# A nanobody against an Epulonipiscium ATPase domain

## The starting design

The target is a histidine kinase/HSP90-like ATPase domain-containing protein from Candidatus Epulonipiscium sp., possibly just one domain of it. The binder is a 118-residue nanobody (VHH).

Target sequence: MDFQALDCTNHIGGSSIELELPYNPVYVSSARLTASSIATHMGFDIEKIEEIESAISTACTYFIDSYHPSKENFPMFTIEFHVQEKELEIFISSNLLPYPYESNITSDMTMITNLMDDVQLQQQDTKFQIQMSKKLSF

Starting design: QVQLVESGGGLVQAGGSLRLSCAASGSIYIPNIMGWYRQAPGKQRDFLAVINTEGATQYADSVKGRFTISRDNAKNTAYLQMNSLKVEDTAVYYCAALQLEGDPGQYWGQGTQVTVSS

Structure prediction before any mutation:
Amino acid sequence: MDFQALDCTNHIGGSSIELELPYNPVYVSSARLTASSIATHMGFDIEKIEEIESAISTACTYFIDSYHPSKENFPMFTIEFHVQEKELEIFISSNLLPYPYESNITSDMTMITNLMDDVQLQQQDTKFQIQMSKKLSF
Amino acid sequence: QVQLVESGGGLVQAGGSLRLSCAASGSIYIPNIMGWYRQAPGKQRDFLAVINTEGATQYADSVKGRFTISRDNAKNTAYLQMNSLKVEDTAVYYCAALQLEGDPGQYWGQGTQVTVSS
């Protein structure tokens, strides 16, 4: 596994943790474990942690399945975890263009929407991003 | 709801060229990604090329250098210019789109037949 070292930045009012992962399904477990660790420290219960893990697995798998390798590069996608006082925000981004694939963004987004409190898709220039969040409930 | 209609397919001799078109309609938004795929008889559908609204592209290695994807956002249309065609390029060619605004989702056209004869 070729990680860039975790970019853990602690900011007053929030923390930011960043992973860069190759387009290889072997590393989806790294994303899940990181999400689980962060959610545990924030105080999410086990059911919520499992929902976060499932959502991030679905999103990572979508990016991995959307990858079309070229001879020139060794691409990575990025996961950013933004830890707020009562909310975990997750941004999954790629500089590679997703291709429309038969099996598919609609089904994956429905699943993520059922698991998370907010889900958005964005494209800016060449970046494609799935943003998702979950609130700590009382 | 986005609808995609391909045109420009047909019969062509090996070494020749064709230009496929895919007109998108049914939304006030243009698709964020448009792409081309093909499926030969008895084979899985293969990725060929994608393009975003800013003109950035990605190609399958098998067609790089021979095929060019482009789009005209004002006409809500994507194009596939296919040069140096080979018999093995014979397939049904499908347009696909990814829409992020309005009705988000993936959309497919019905396909257009391309037949390359020797």
């Amino acid at each position: 596994m070729d990680f860039q070292a975790l970019d853990c930045t602690n900011h007053i009012g929030g923390s930011s943790i960043e992973l860069e992962l190759p387009y290889n399904p072997v590393y989806v477990s790294s994303a899940r474990l990181t999400a689980s660790s962060i959610a545990t420290h924030m105080g999410f219960d086990i059911e919520k942690i499992e929902e976060i893990e499932s959502a991030i697995s679905t999103a990572c798998t979508y990016f991995i399945d959307s990858y079309h390798p070229s001879k020139e590069n060794f691409p990575m996608f990025t996961i950013e975890f933004h830890v707020q006082e009562k909310e975990l925000e997750i941004f999954i981004s790629s500089n590679l263009l997703p291709y429309p694939y038969e099996s598919n963004i609609t089904s994956d987004m429905t699943m993520i929407t059922n698991l998370m409190d907010d889900v958005q898709l964005q494209q800016q220039d060449t970046k494609f991003q799935i943003q998702m969040s979950k609130k700590l409930s009382f | 709801q986005v609808q995609l209609v391909e045109s420009g397919g047909g019969l062509v001799q090996a070494g020749g060229s064709l230009r496929l078109s895919c007109a998108a309609s049914g939304s006030i938004y243009i698709p964020n990604i448009m792409g081309w795929y093909r499926q030969a008889p008895g084979k899985q559908r293969d990725f060929l090329a994608v393009i975003n609204t800013e003109g950035a592209t990605q190609y399958a290695d098998s067609v790089k250098g021979r095929f060019t994807i482009s789009r005209d956002n004002a006409k809500n249309t994507a194009y596939l210019q296919m040069n140096s065609l080979k018999v093995e390029d014979t397939a049904v060619y499908y347009c696909a789109a990814l829409q992020l605004e309005g009705d988000p989702g993936q959309y497919w056209g019905q396909g257009t037949q391309v037949t390359v004869s020797s």

Residues are numbered sequentially along each chain, not by an antibody scheme. Every structure here is a prediction, and every effect on binding is computed from those structures rather than measured.

The nanobody sits across the target's loop from Leu96 to Glu102. Binder Ile33 in CDR1 and Val50, Asn52 and Gln58 in CDR2 gather around target Leu97, while framework residues Tyr37, Phe47 and Trp108 line the loop farther along. CDR3 reaches the target's helical Ile105 and its strand residues Leu121, Gln122, Gln123 and Phe128. This design is the first lead, and each trial modifies the current lead.

## CDR2 and CDR1 around target Leu97

Trial 1 pairs N52H with T53R in CDR2, which makes for a much worse predicted binder. Binder Asn52 rests against target Leu97 in the lead, and Thr53 only grazes target Gln123. The variant has no reliable docked structure. The larger side chains may crowd this edge, but neither mutation can be blamed individually.

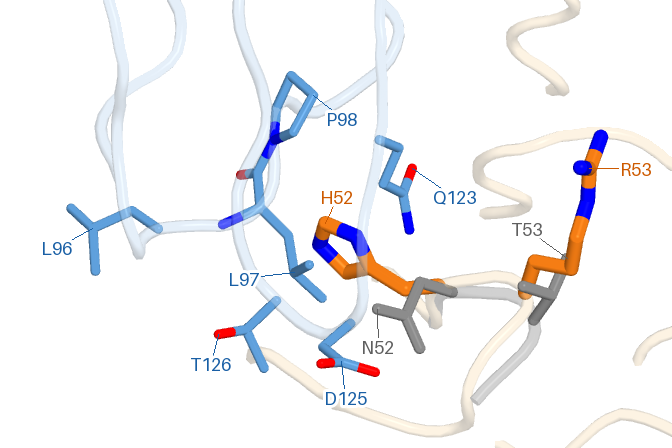
N52H and T53R are overlaid on the earlier pose near target Leu97, Gln123 and Asp125, with old side chains gray, new ones orange and target residues blue. These views use one predicted model apiece and draw its polar contacts as dashes; only those that persist from model to model count as bonds in the text.

Trial 2 makes I33D in CDR1 and, judged against the current lead, confers sharply diminished predicted binding. Binder Ile33 lies against target Leu97, Pro98 and Pro100, whereas the aspartate variant cannot be placed with confidence. Burying a carboxylate among these nonpolar side chains would mean shedding water with little compensation, a likely reason for the loss.

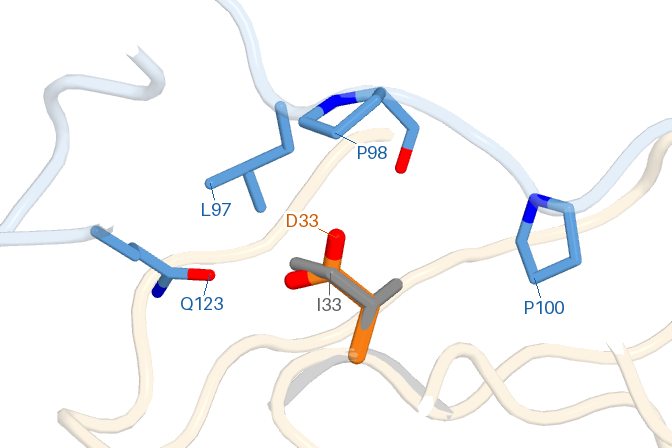
I33D is overlaid on the earlier pose beside target Leu97, Pro98, Pro100 and Gln123.

## CDR3 at the target's strands and helix

In trial 3, the modelled interaction of the L100F variant keeps about the strength of the current lead. Binder Leu100 in CDR3 touches target Leu121, Gln122, Gln123 and Phe128. Phenylalanine retains all but Gln122, while binder Leu98 loses touch with target Phe128. The ring appears to fit without adding anything, so leucine stays.

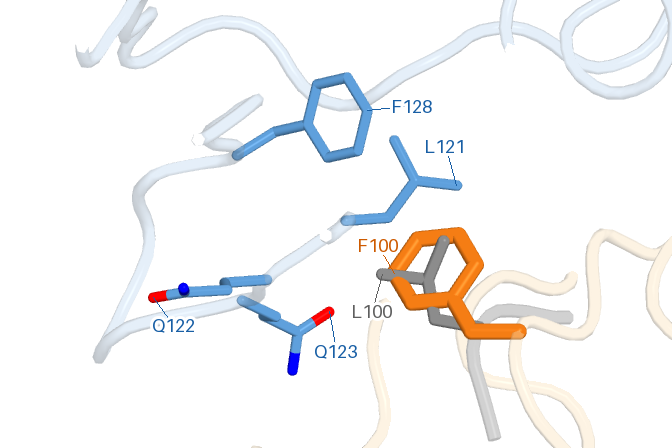
L100F is shown with target Leu121, Gln122, Gln123 and Phe128.

Trial 4 introduces D103I in CDR3, and the variant's affinity is estimated to be far higher than that of the current lead. Binder Asp103 has no persistent partner, and isoleucine merely brushes target Thr106, too little to explain the gain directly. Elsewhere, binder Pro104 settles against target Ile105, binder Glu54 hydrogen-bonds to the backbone of target Asp125, and binder Asp61 bonds to target Ser70. Binder Leu98 and Leu100 give up target Phe128 and Gln122, respectively. Removing a negative charge near an acidic target may help, as may a reseating of CDR3. D103I is carried forward.

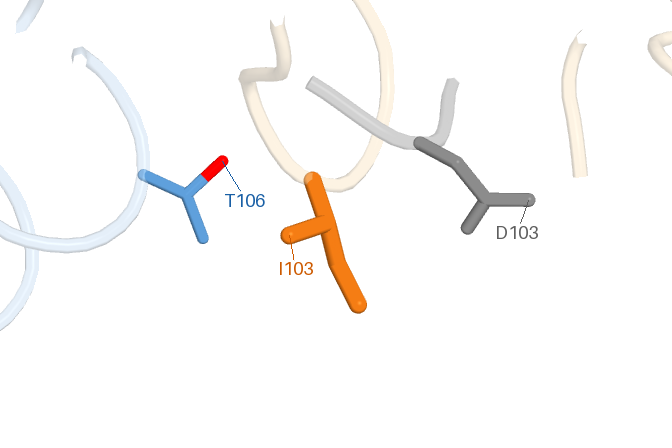
D103I is shown beside target Thr106.

Trial 5 applies L100F to this new lead, and in terms of predicted binding it is a step backward. Binder Leu100 now has only target Phe128 as a steady partner, and phenylalanine adds target Ile105, Leu121, Gln122 and Gln123. However, binder Asp61 loses its bond to target Ser70, and binder Gln106 trades contact with target Pro100 for a hydrogen bond to the backbone of target Tyr101. The wider local contact may come at the expense of the fit elsewhere.

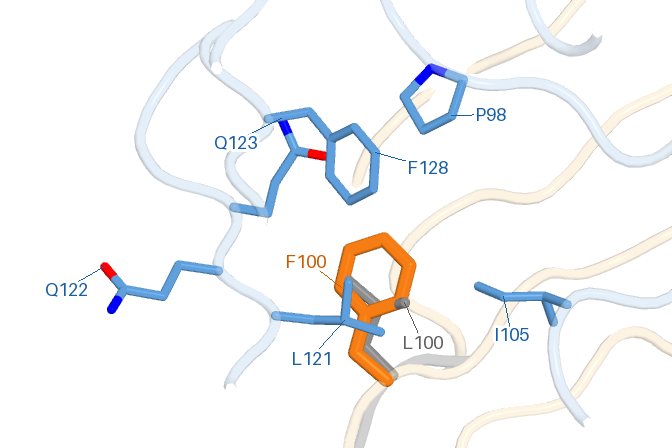
L100F is shown among target Ile105, Leu121, Gln122, Gln123 and Phe128.

Trial 6 combines L100I and P104N, making for a worse predicted binder. Binder residue 100 shifts from target Phe128 to Leu121, Gln122 and Gln123. Binder Pro104 touches target Ile105 and Leu121, and its backbone hydrogen-bonds to target Thr106; asparagine keeps only Leu121. Losing proline's rigidity and its hold on the helix is a plausible cost, though the trial does not separate the two mutations.

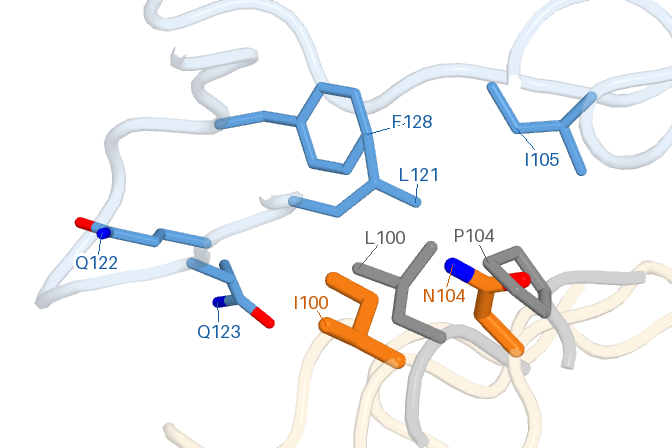
L100I and P104N are shown with target Ile105, Leu121, Gln122, Gln123 and Phe128.

## CDR2 and the base of CDR3 along the target's loops

Trial 7 reverses a CDR2 charge with E54R, which confers greatly diminished predicted binding relative to the current lead. Binder Glu54 hydrogen-bonds to the backbone of target Asp125 despite sitting near its negative side chain. Arginine replaces this arrangement with a salt bridge to the same residue. That looks favorable, and the contacts do not explain the large loss, although exposed salt bridges often contribute little.

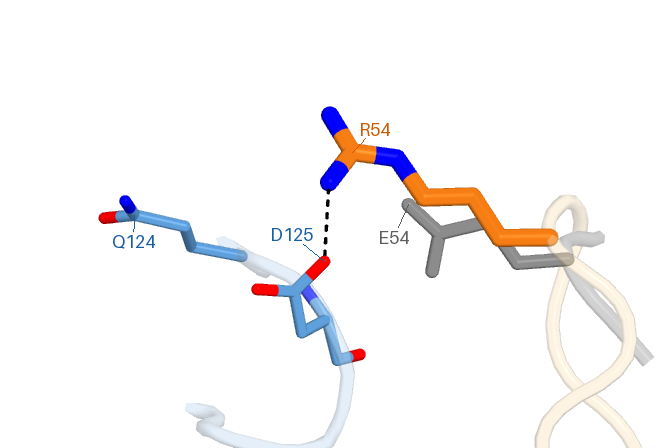
E54R is shown beside target Gln124 and Asp125.

In trial 8, the modelled interaction of the A96F variant gains strength over the current lead. At the base of CDR3, binder Ala96 scarcely reaches target Pro100, whereas phenylalanine lies against target Tyr99. The ring probably fills spare room along the loop with nonpolar surface. The gain comes even though binder Asp61 now sits near the like charge of target Glu72. A96F joins D103I in the lead.

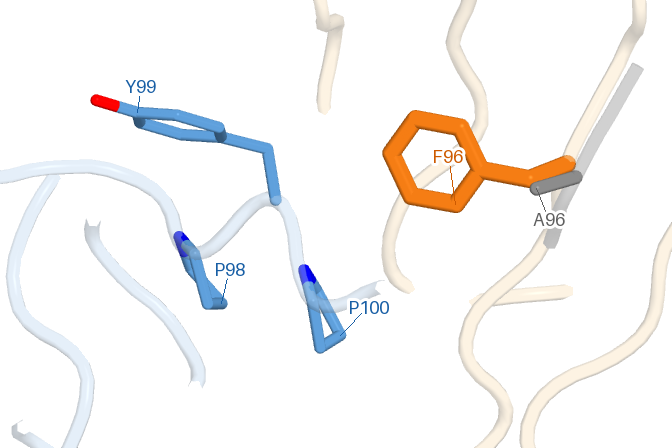
A96F is shown against target Pro98, Tyr99 and Pro100.

Trial 9 makes V50T in CDR2, and the variant's affinity is estimated to be far below that of the current lead. Binder Val50 nestles against target Leu97 and Tyr99; with threonine, no dependable binding arrangement emerges. The two side chains are nearly the same shape, which suggests that a hydroxyl is poorly tolerated in this nonpolar spot.

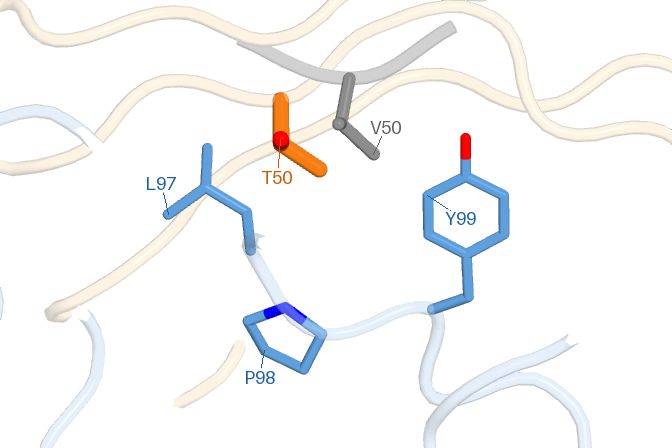
V50T is shown with target Leu97, Pro98 and Tyr99.

## The CDR3 tip and the Leu97 patch

Trial 10 couples Q99R with L100F, and in terms of predicted binding the pair improves on the current lead. Binder Gln99 has no stable contact, and arginine only skims target Ile105. At binder position 100, phenylalanine keeps target Leu121 and Phe128 and exchanges Gln123 for Ile105 and Gln122. Binder Gln106 gains contact with target Asn104 and a hydrogen bond to the backbone of target Ile105, while binder Tyr37 moves its hydrogen bond from the backbone of target Tyr99 to that of Pro100.

L100F alone gave no predicted benefit in earlier leads, so the gain could reflect Arg99, the presence of Phe96, or the combination. Both mutations are carried forward.

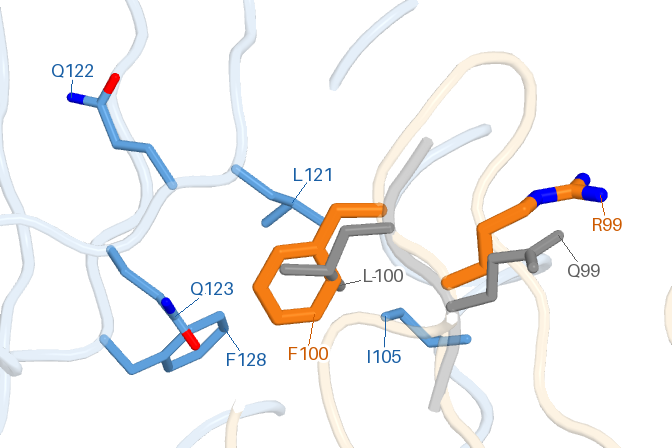
Q99R and L100F are shown with target Ile105, Leu121, Gln122, Gln123 and Phe128.

In trial 11, V50F makes for a much worse predicted binder. Binder Val50 contacts target Leu97 in the current lead, and the phenylalanine variant finds no convincing placement. The ring is probably too large. Together with V50T, this suggests that the position is sensitive to both size and polarity.

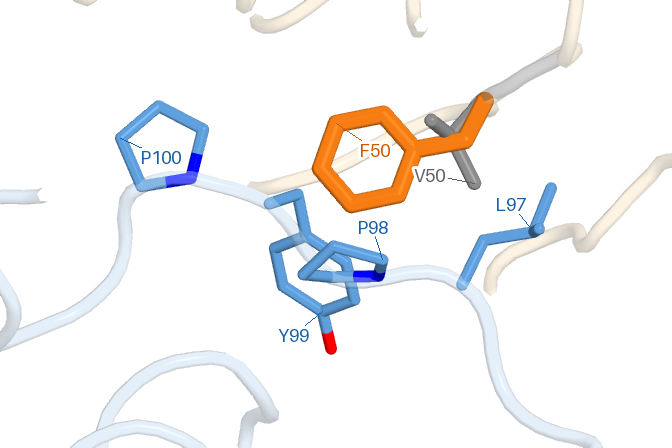
V50F is overlaid on the earlier pose beside target Leu97, Pro98, Tyr99 and Pro100.

Trial 12 makes F100I, which confers diminished predicted binding compared with the current lead. Isoleucine keeps target Leu121, Gln122 and Phe128 but swaps Ile105 for Gln123. New contacts elsewhere, including binder Arg45 with target Tyr101, do not compensate. In this background, the smaller, branched side chain seems to fill the space between helix and strands less well.

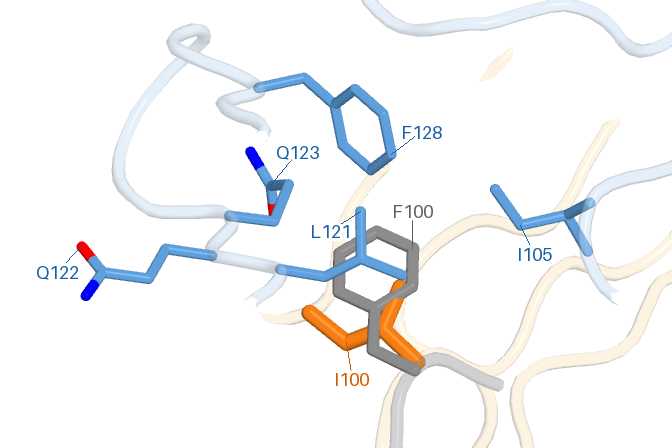
F100I is shown among target Ile105, Leu121, Gln122, Gln123 and Phe128.

In trial 13, the variant carrying V50P and N52S is predicted to lose much of the current lead's binding strength. Binder Pro50 keeps target Leu97 and adds Tyr99. Binder Ser52 also keeps Leu97, but lacks asparagine's contact and hydrogen bond with target Gln123. Binder Ile33 comes away from target Leu97, and binder Tyr37 loses both target Tyr99 and its bond to the Pro100 backbone. Proline may distort the strand supporting this face, though the serine's share of the loss is unknown.

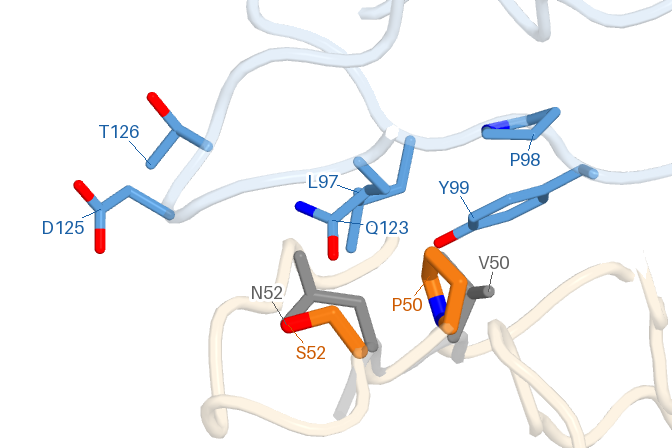
V50P and N52S are shown near target Leu97, Tyr99, Gln123 and Asp125.

Trial 14 makes F100W, and the variant's affinity is estimated to be close to that of the current lead. Tryptophan retains target Leu121, Gln122 and Phe128, gives up Ile105, and hydrogen-bonds to the backbone of target Leu121. The new bond may offset the lost helix contact, something isoleucine's side chain cannot do. The lead keeps Phe100.

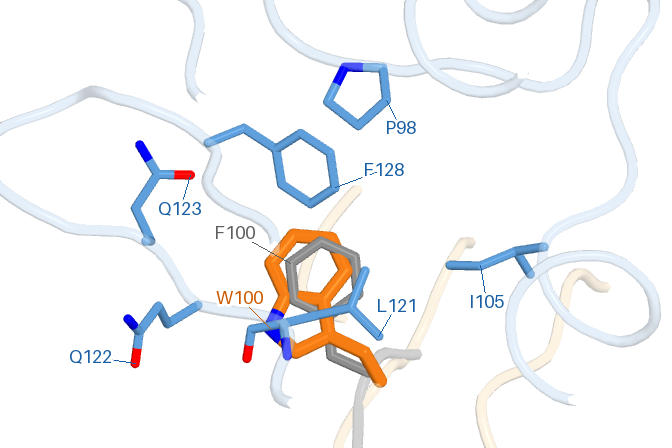
F100W is shown with target Ile105, Leu121, Gln122, Gln123 and Phe128.

## The CDR2 rim

In trial 15, T53L is neither a gain nor a loss in predicted binding. Binder Thr53 hydrogen-bonds to target Gln123, while leucine finds no lasting partner. Binder Asn52 also loses its bond to Gln123, and binder Glu54 gains one to the backbone of target Asp125, near that residue's like charge. The bonds to Gln123 therefore seem dispensable or replaceable. The lead keeps Thr53.

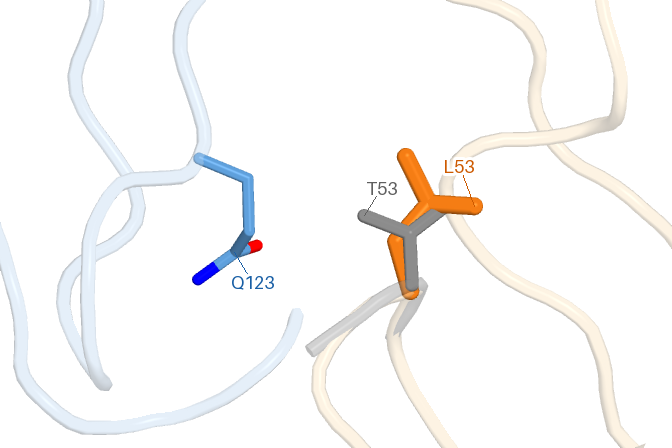
T53L is shown beside target Gln123.

In trial 16, T57I makes for an essentially unchanged predicted binder. Both side chains only graze target Leu97. Binder Val50 and Ala56 pick up target Tyr99 and Leu97, respectively, while binder Ile33 loses target Pro98 and binder Asn52 loses its bond to target Gln123. Position 57 appears too peripheral for added hydrophobicity to matter, and the mutation is not kept.

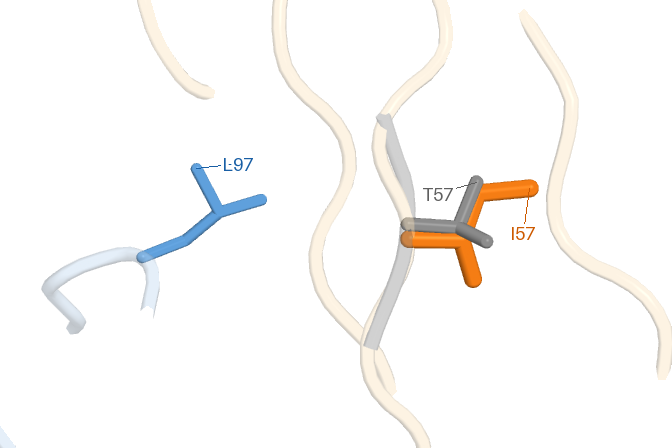
T57I is shown beside target Leu97.

## The resulting design

The best design is the lead from trial 10, carrying A96F, Q99R, L100F and D103I, all in CDR3. It is predicted to bind far better than the starting design, and its interface is modelled with confidence.

Final design: QVQLVESGGGLVQAGGSLRLSCAASGSIYIPNIMGWYRQAPGKQRDFLAVINTEGATQYADSVKGRFTISRDNAKNTAYLQMNSLKVEDTAVYYCFALRFEGIPGQYWGQGTQVTVSS

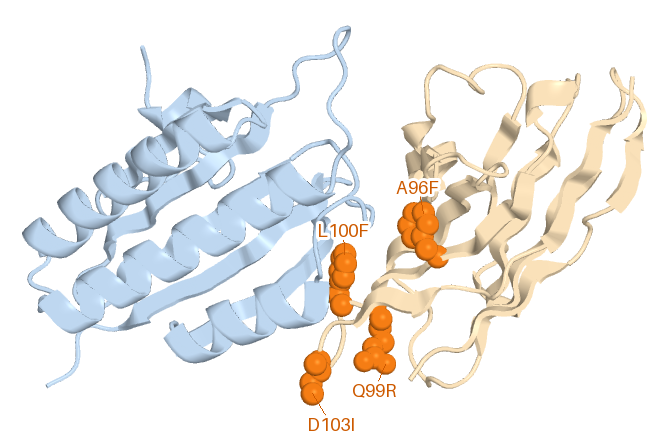
The whole final complex is shown with the target pale blue, the binder pale orange and the side chains that differ from the start as orange spheres.

## What this target wants

The predictions favor a close, nonpolar fit along the target's Leu97 to Pro100 loop. That means a hydrophobic residue at binder position 33, valine at 50 and an aromatic ring at 96. Binder Tyr37, Phe47, Gln58 and Trp108 also hold this loop, with Tyr37 and Gln58 hydrogen-bonding to its backbone, but none was varied.

At the patch formed by target Ile105, Leu121 and Phe128, the predictions favor phenylalanine or tryptophan over isoleucine at binder position 100, provided Phe96 and Arg99 are present. They strongly favor isoleucine over aspartate at binder position 103. Binder Pro104 and Gln106 hold the target's helix and are sensible to keep, though neither was tested alone.

The predictions disfavor a negative charge at binder position 33, polarity or bulk at 50, and arginine at 54, even with a salt bridge. Both paired mutations involving binder Asn52 also fare badly, while hydrophobic replacements at 53 and 57 offer no predicted gain. Extra contacts alone are a poor guide here, so a mutation is best judged in the whole design that will carry it.